# Fitting a minibinder to a glycoside hydrolase family 108 protein

How does a small protein grip a surface that is partly oily, partly charged and partly bare backbone? This site on a glycoside hydrolase family 108 protein has aromatic, aliphatic and charged side chains on its helices, beside glycine-containing loops. Covering the oily groups is usually favorable, but polar groups stripped of water need new partners.

The target sequence: MALTKDQIFDALLGREGGYVDHPHDKGGPTNWGITEKVAHAHGYTGDMRNLTRAQALEIYESDYWSGPRFDQVAEYSAPVAAELLDTGVNMGPSVPGKWLQRWLTAFNDGGRLYPDISADGVIGPRTLSALRAYLDARGAEGELVLLRALNCSQGDRYLALAEQRVQNESFLYGWVRERVGLS

The starting 66-residue minibinder: MPRFARDILFAVPIIHDDGTQSFIIRYRDPDGRIRDFYASPADDEEYAFAILARSYFLKLRLRRLR

Here is the predicted structure of the unmutated complex.
């Protein structure tokens, strides 16, 4: 069973809020991981202690799902959209957007299936058209291959981060153990 | 900083208005106290740690939902 948007956001937010008043250069008042500045940008002007889980979820959906157009990706492939969301909440939406664009270009069979697309990290009509053409040409197997490709990119990114000599190795090993191959 | 993924209570991105992300990881320390670990892109080692810790934490939560 494929993960849904709701399941990913439930895992991200958890069951409890967490109000913290950080120094202003680190975000200031924060609840549910939403800073006051971001809440204001989304129209919430109340006390950050009173930001509800539902209000925070609307902001996450705007910034990580509909804004980067992962909702439109989901119209063609819910599993690919979920993979983009999962990565996007960790690294920012443009990162998995660029990976998708690069893999779609790599998989276009020398341009025979659809033209090369730029890898600017912004999912727009050209990216969506390429995805549709990719799935039309390669079907369910192609969907699985694309998911595996996106996971390869994610793994390479985590390896590169661990190589920056941080205390990451136990988390990297756990990620590979839990993520790899067993969808 | 958290010692184990199981000690993490939540780990979420903080989106700044310039489009960059930082992270906050709330965790239980060995004394049982709740603490926050904040990591920004300017702190290379802390930022890399936060990305990996959050990614593993999220995968553990998703596994429990399945």
């Amino acid at each position: 069973m494929a993960l849904t948007k709701d399941q990913i956001f439930d895992a991200l937010l958890g069951r409890e809020g967490g109000y913290v008043d950080h120094p202003h250069d680190k975000g200031g008042p924060t609840n549910w991981g939403i800073t006051e500045k971001v809440a204001h940008a989304h129209g919430y002007t109340g006390d950050m202690r009173n930001l509800t889980r539902a209000q925070a979820l609307e902001i996450y959906e705007s910034d990580y799902w509909s804004g980067p157009r992962f909702d439109q990706v989901a119209e063609y492939s819910a599993p690919v959209a979920a993979e983009l969301l999962d990565t996007g909440v960790n690294m920012g939406p443009s990162v998995p957007g660029k990976w998708l664009q690069r893999w779609l270009t790599a998989f276009n069979d020398g341009g025979r299936l659809y033209p090369d697309i730029s890898a600017d990290g912004v999912i727009g009509p050209r990216t969506l058209s390429a995805l549709r053409a990719y799935l039309d040409a390669r079907g369910a197997e192609g969907e699985l291959v694309l998911l595996r490709a996106l996971n390869c990119s994610q793994g390479d990114r985590y390896l590169a981060l661990a190589e920056q000599r941080v205390q990451n190795e136990s988390f990297l090993y756990g990620w590979v153990r839990e993520r790899v191959g067993l969808s | 900083m958290p010692r184990f993924a199981r000690d993490i209570l939540f780990a979420v991105p903080i989106i700044h208005d310039d489009g960059t992300q930082s992270f906050i990881i709330r965790y239980r320390d060995p004394d049982g106290r709740i603490r926050d670990f904040y990591a920004s892109p300017a702190d290379d080692e802390e930022y890399a740690f936060a990305i990996l810790a959050r990614s593993y934490f999220l995968k553990l939560r998703l596994r429990r939902l399945r």

All structures and binding outcomes here are computed, not measured. Each step makes substitutions in the parent sequence, meaning the best binder so far, and is compared with it.

## Step 1: Val12Gln + Glu45Asp

Q: What are these substitutions likely to do to binding?

A: Likely nothing, so the parent sequence stays. The binder gains a polar amide on its first strand and a shorter acid on its helix. Neither version has a reliably modelled position on the target, leaving no contacts to interpret.

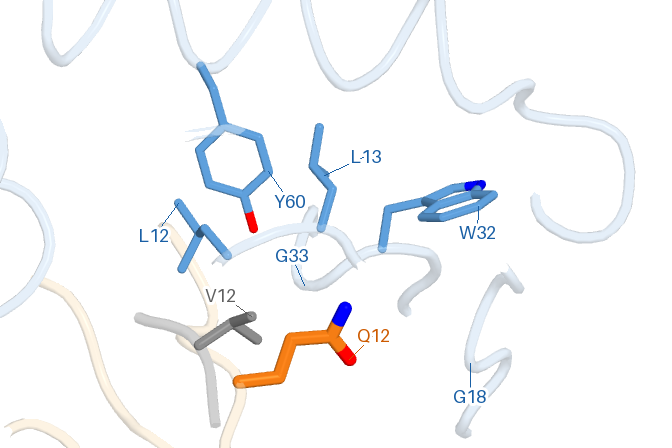
Val12Gln, with the old side chain in gray, the new one in orange, and target residues including Leu13, Trp32 and Tyr60 in blue. These views use one predicted model apiece and draw its polar contacts as dashes; a bond that most other predictions lack is treated as absent in the text.

## Step 2: Leu52Asp + Leu58Arg

Q: Could this pair weaken the interaction with the target?

A: Yes, it likely does, and it is dropped. Two leucines on the binder's helix become charged. Losing hydrophobic surface is a plausible cause, but the binding geometry remains too uncertain to tell.

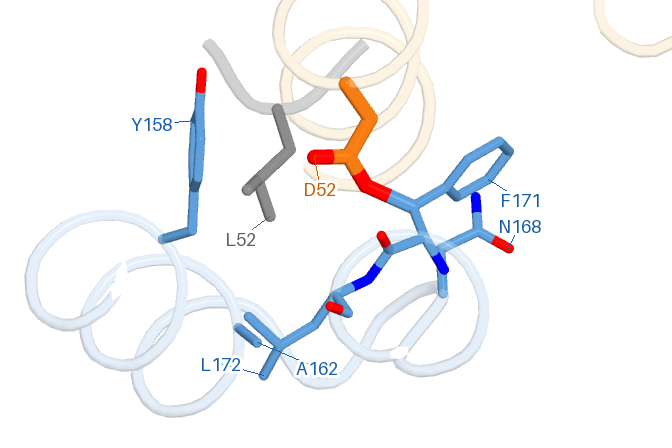
Leu52Asp, with target Tyr158, Ala162 and Phe171.

## Step 3: Val12Leu + Ile15Leu

Q: How does predicted affinity change with these leucines?

A: It rises, and this becomes the parent sequence. The binder now settles into a defined position. On its first strand, Leu12 nestles against target Leu13, Trp32 and Gly33. Binder Leu15 meets target Tyr60 and Tyr64, while its backbone hydrogen-bonds to target Gly33 and Thr35. Leucine branches farther from the backbone than valine or isoleucine, which may ease the fit, though neither substitution is tested alone.

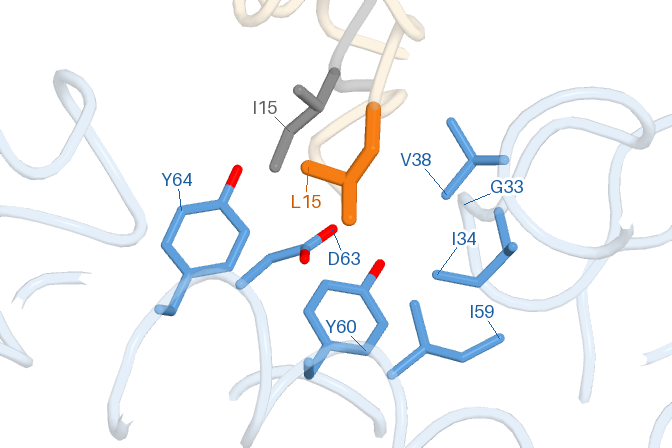
Ile15Leu, with target Gly33, Tyr60 and Tyr64.

## Step 4: Ile14Thr + Phe23His

Q: Any predicted binding penalty from this pair?

A: None; it's a predicted bonus, and both carry forward. Binder Ile14 only grazes the target, whereas the threonine hydrogen-bonds to the backbone of target Gly33. On the binder's second strand, His23 loses most of phenylalanine's contact with target Asn90, while binder Gln21 settles against target Met91 and Gly92. Hydrogen bonds to target Asn90 and Trp175 disappear elsewhere, so the gain has no single clear source.

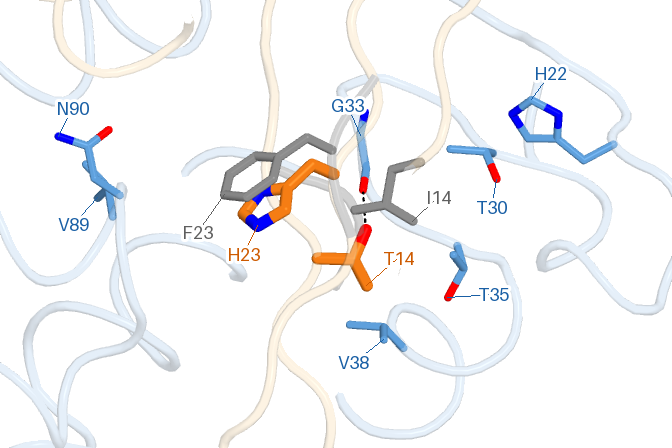
Ile14Thr + Phe23His, with target Gly33, Thr35 and Asn90.

## Step 5: Phe4Pro + Arg54Ala

Q: What's the likely effect of these two on binding?

A: Likely very little, and the parent sequence stays. Binder position 4, in a loop, loses a faint contact with target Phe171. On the helix, alanine gives up binder Arg54's hydrogen bonds to target Val89 and Asn90. Binder Ser55 may compensate, as it now touches target Asn90 and hydrogen-bonds to target Trp175.

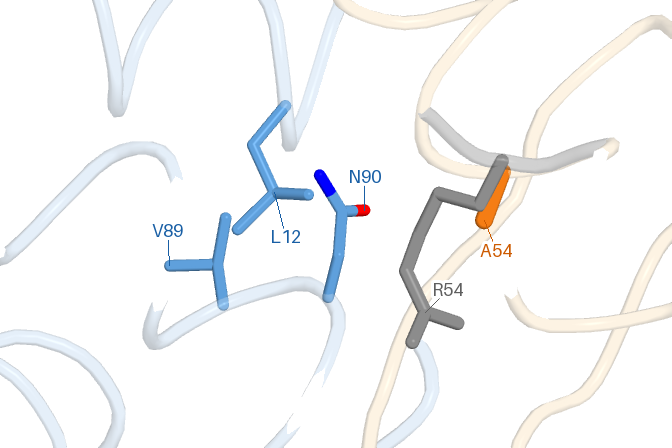
Arg54Ala, with target Leu12, Val89 and Asn90.

## Step 6: Leu58Met + Leu62Met

Q: Could these methionines weaken the interaction?

A: Yes, they likely do, so the leucines stay. On the binder's helix, Met58 still meets target Ala11 and Leu12, and Met62 trades target Gln7 for Ile8. Such similar contacts explain little. Methionine's greater flexibility may carry a cost, as may binder Gln21's lost packing against target Met91 and Gly92.

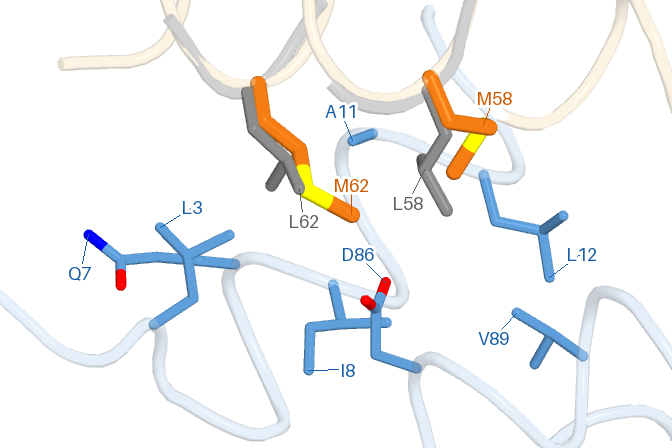
Leu58Met + Leu62Met, with target Leu3, Ala11 and Leu12.

## Step 7: Gln21Phe + Arg61Gly

Q: What happens to predicted affinity with this pair?

A: It falls sharply, and neither is kept. Binder Gln21 hydrogen-bonds to target Tyr64 and the backbone of target Val89 and Gly92; phenylalanine fills that region but cannot make those bonds. Glycine removes binder Arg61's hydrogen bonds to the backbone of target Ala11 and Leu12, and may also loosen the binder's helix. Either loss could dominate.

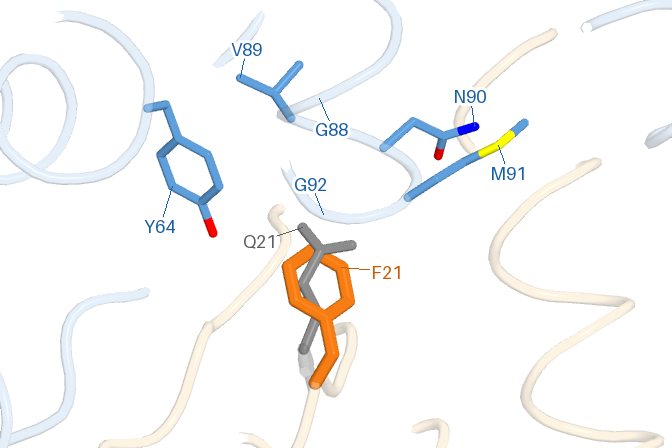
Gln21Phe, with target Tyr64, Val89, Met91 and Gly92.

## Step 8: Ile8Tyr + Leu15Val + Leu52Met + Lys59Glu

Q: Any binding penalty expected from these four?

A: Yes, a penalty is predicted, and the parent sequence stays. The shorter binder Val15 keeps target Tyr64 but loses Asp63 and Pro93. Reversing the charge at binder position 59 replaces a salt bridge to target Asp86 with probable repulsion, although a new bridge forms to target Arg179. Binder Met52 occupies much the same patch as leucine, and binder position 8 remains peripheral. Positions 15 and 59 are plausible causes, but neither is isolated.

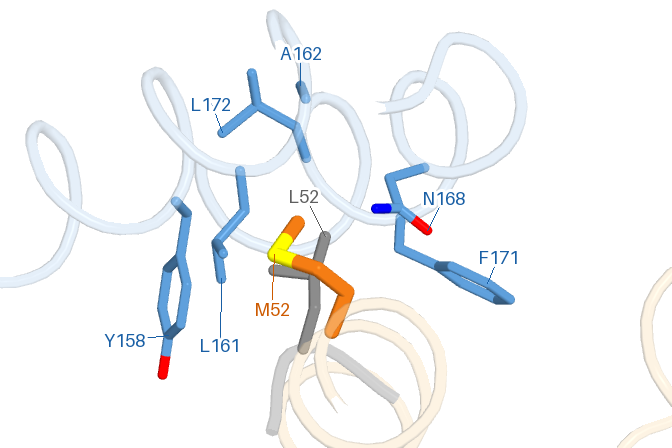
Leu52Met, with target Tyr158, Leu161 and Phe171.

## Step 9: Arg3Asp + Thr14Ile + Glu45Asp + Lys59Arg

Q: What's this combination likely to do to binding?

A: Likely enhance it, and all four enter the parent sequence. Binder Asp45 forms a salt bridge with target Arg165, which glutamate hardly reaches. Binder Arg59 preserves lysine's bridge to target Asp86, and binder Asp3 makes no lasting contact. Restoring binder Ile14 swaps the hydrogen bond to target Gly33 for packing, suggesting that bond is dispensable. Elsewhere, binder Asp17 pairs with target Lys37, so better charge matching may contribute.

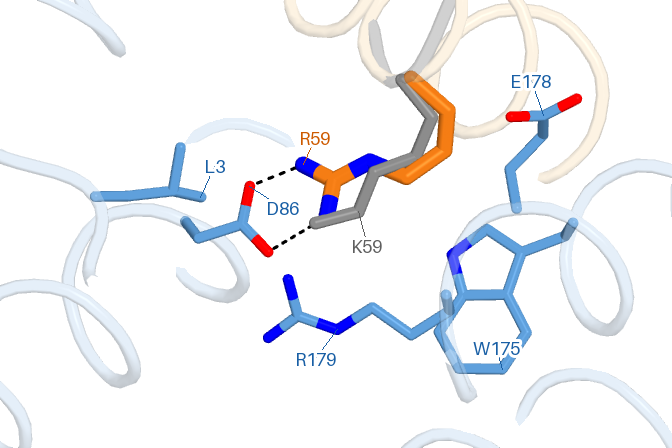
Lys59Arg, with target Asp86, Trp175, Glu178 and Arg179.

## Step 10: Ala53Val + Arg64Glu

Q: Could these helix substitutions weaken the interaction?

A: Unlikely; they are predicted to strengthen it, and both carry forward. Binder Val53 rests on target Phe171, as alanine does, and binder position 64 has no persistent partner in either form. The contacts don't explain the gain, though valine may cover more of the aromatic ring.

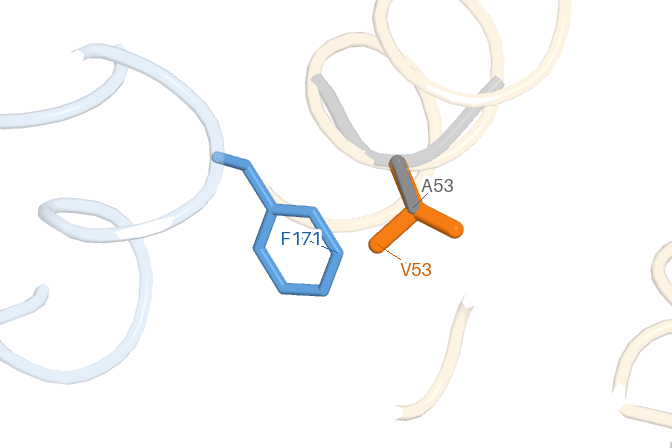
Ala53Val, with target Phe171.

## Step 11: Phe10Tyr + Gln21Lys + Tyr38Thr + Phe49Thr

Q: How does predicted affinity respond to these four?

A: It falls, and the set is dropped. Binder Lys21 touches target Tyr64 but loses glutamine's hydrogen-bond network. Binder Thr49 exchanges aromatic packing against target Phe171 for a hydrogen bond to target Asn168. Binder Tyr10 and Thr38 keep their respective target partners, Gly18 and His24. New hydrogen bonds from binder Tyr10 and the Leu15 backbone apparently cannot offset the losses.

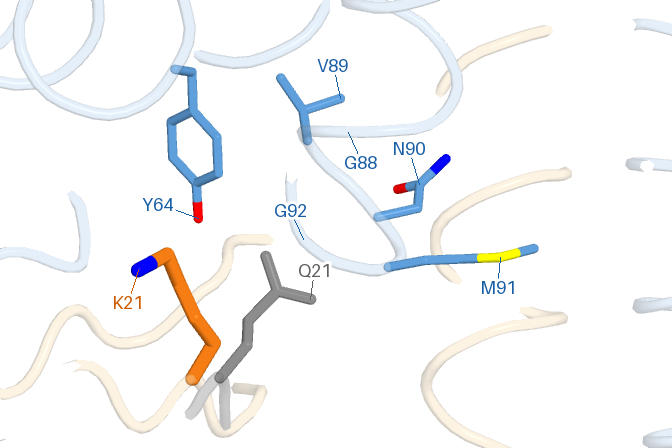
Gln21Lys, with target Tyr64, Val89, Met91 and Gly92.

## Step 12: Pro13Tyr + Gln21Asn

Q: Any predicted cost to binding from this pair?

A: Yes, a large predicted cost, and the parent sequence stays. The binder can no longer be placed reliably, so only the old contacts offer clues. Binder Pro13 fits among target Leu12, Tyr60 and Tyr64, where tyrosine may be too bulky. Binder Asn21 keeps the amide but is one carbon shorter, perhaps too short to reach the target backbone.

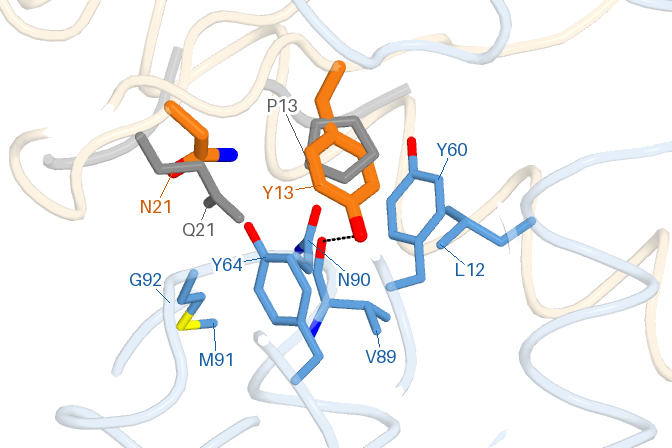
Pro13Tyr + Gln21Asn, with target Leu12, Tyr60, Tyr64 and Met91.

## Step 13: Phe10Ser + Glu46Asp

Q: What are these two likely to do to binding?

A: Likely diminish it greatly, so neither is kept. On the first strand, binder Phe10 lies against target Gly18, a contact serine cannot maintain. Binder Asp46 gains a salt bridge to target Arg165 where glutamate has no partner, and hydrogen bonds shift elsewhere. Glycine leaves its backbone open to a flat ring, and losing that cover may outweigh the new charge pair.

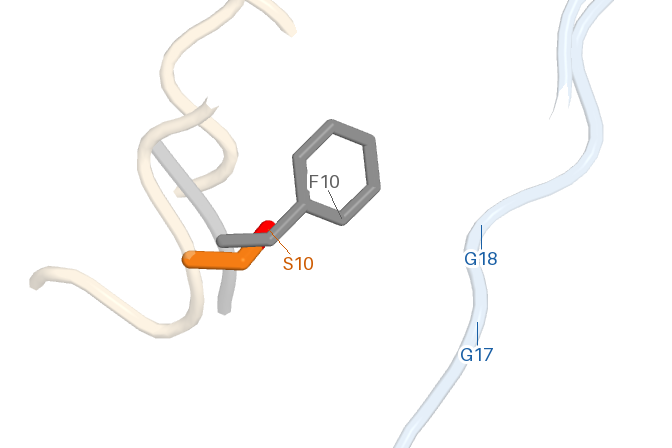
Phe10Ser, with target Gly17 and Gly18.

## Step 14: Phe10Asp + Tyr56His

Q: Could this pair loosen the binder's hold?

A: Yes, it likely weakens it considerably, and the parent sequence stays. Binder Asp10 loses target Gly18 and only brushes target Glu16, another acid. On the helix, binder His56 keeps target Phe171 but lacks tyrosine's contact with target Gly174 and hydrogen bond to target Arg177. The result again suggests a role for the ring at position 10, though both changes may hurt.

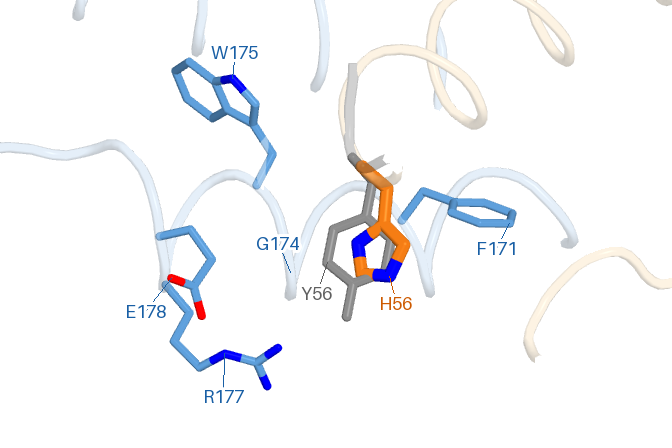
Tyr56His, with target Phe171, Gly174 and Arg177.

## Step 15: Asp36His + Ser55Ala

Q: Where does predicted affinity go with these substitutions?

A: It holds steady, and the parent sequence is unchanged. On the third strand, binder His36 makes fuller contact with target Val20 than aspartate does. Binder Ala55 sits against target Tyr158 just like serine, suggesting that the hydroxyl adds little.

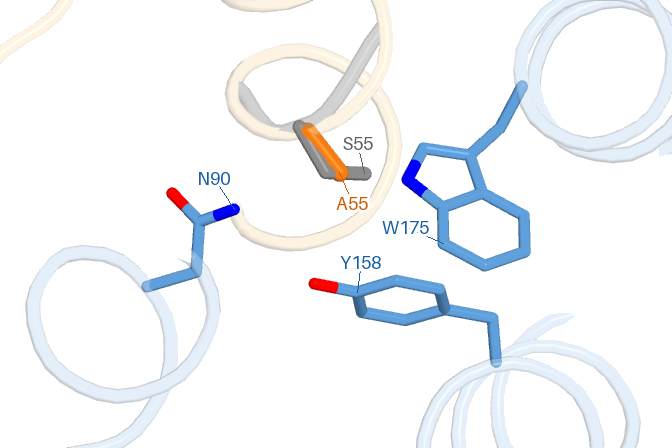
Ser55Ala, with target Asn90, Tyr158 and Trp175.

## Step 16: Tyr38Ser + Arg63Ile

Q: Any binding penalty predicted for this pair?

A: Yes, a predicted penalty, so both are dropped. Serine removes the binder ring that leans on target His24. Binder Ile63 still touches target Glu178 but cannot reproduce arginine's salt bridge. Threonine at position 38 keeps the His24 contact in step 11, so that contact need not require a ring, and the blame here cannot be divided.

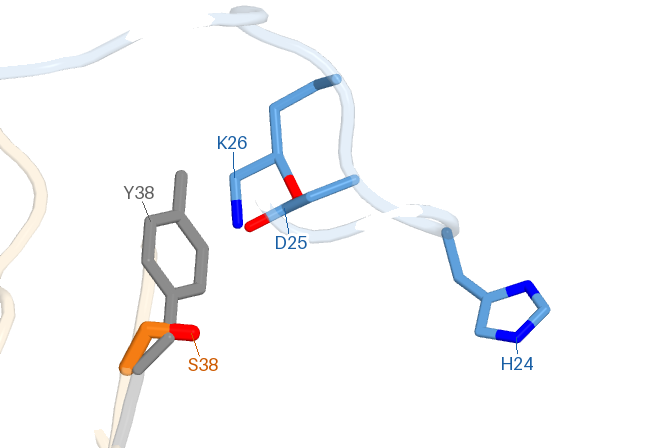
Tyr38Ser, with target His24, Asp25 and Lys26.

## Step 17: Phe10His + Pro13Leu + Leu52Ala + Arg63Asn

Q: What's this set likely to do to binding?

A: Likely diminish it severely, and the parent sequence stays. No dependable bound arrangement emerges. Alanine trims binder Leu52, which spans target Tyr158, Leu161, Ala162 and Asn168. The other substitutions alter the ring over target Gly18, the proline beside target Tyr60 and Tyr64, and the charge paired with target Glu178. Several supports may be failing together.

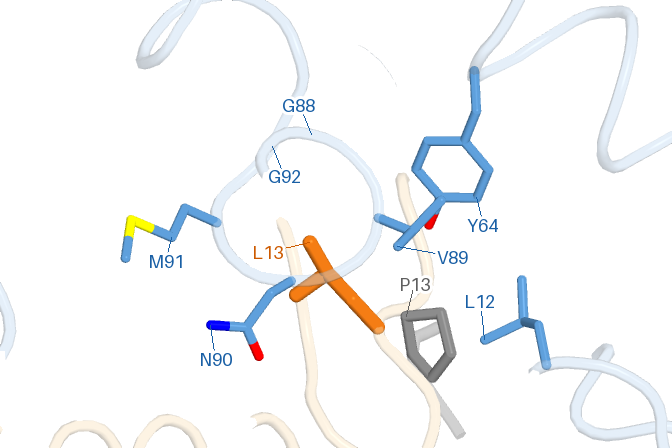
Pro13Leu, with target Leu12, Tyr64 and Val89.

## The resulting design

The best design overall comes from step 10: MPDFARDILFALPILHDDGTQSHIIRYRDPDGRIRDFYASPADDDEYAFAILVRSYFLRLRLRELR

It differs from the start by Arg3Asp + Val12Leu + Ile15Leu + Phe23His + Glu45Asp + Ala53Val + Lys59Arg + Arg64Glu. Its predicted binding is far better, and its interface is modelled with confidence.

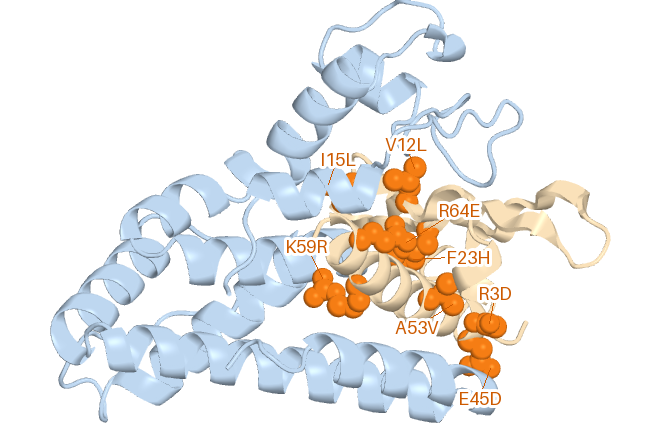
The whole final complex, with the target in pale blue, the binder in pale orange, and side chains that differ from the start as orange spheres.

## What this target wants from a binder

The predictions favor a hydrophobic first strand. Binder Phe10 covers target Gly18, while binder Leu12, Pro13 and Leu15 fit the surface around target Trp32, Tyr60 and Tyr64. On the second strand they favor binder Gln21, whose amide reaches target Tyr64 and the backbone of target Val89, Met91 and Gly92.

Along the helix, they favor nonpolar and aromatic side chains: binder Leu52 against target Tyr158, binder Phe49, Val53 and Tyr56 around target Phe171, and binder Leu58 and Leu62 over target Ala11. Polar partners complete the interface. Binder Arg59, Arg63 and Asp17 pair with target Asp86, Glu178 and Lys37 respectively, binder Asp45 sits by target Gln164 and Arg165, and binder Arg61 hydrogen-bonds to target backbone.

Because the substitutions come in groups, these preferences are inferences. Binder positions 4, 36, 54 and 55 appear to tolerate the changes tried. The predictions argue against replacing Gln21, enlarging Pro13, putting small polar residues at position 10, charging or shrinking the helix's interface leucines, and removing the positive side chains at 59, 61 and 63.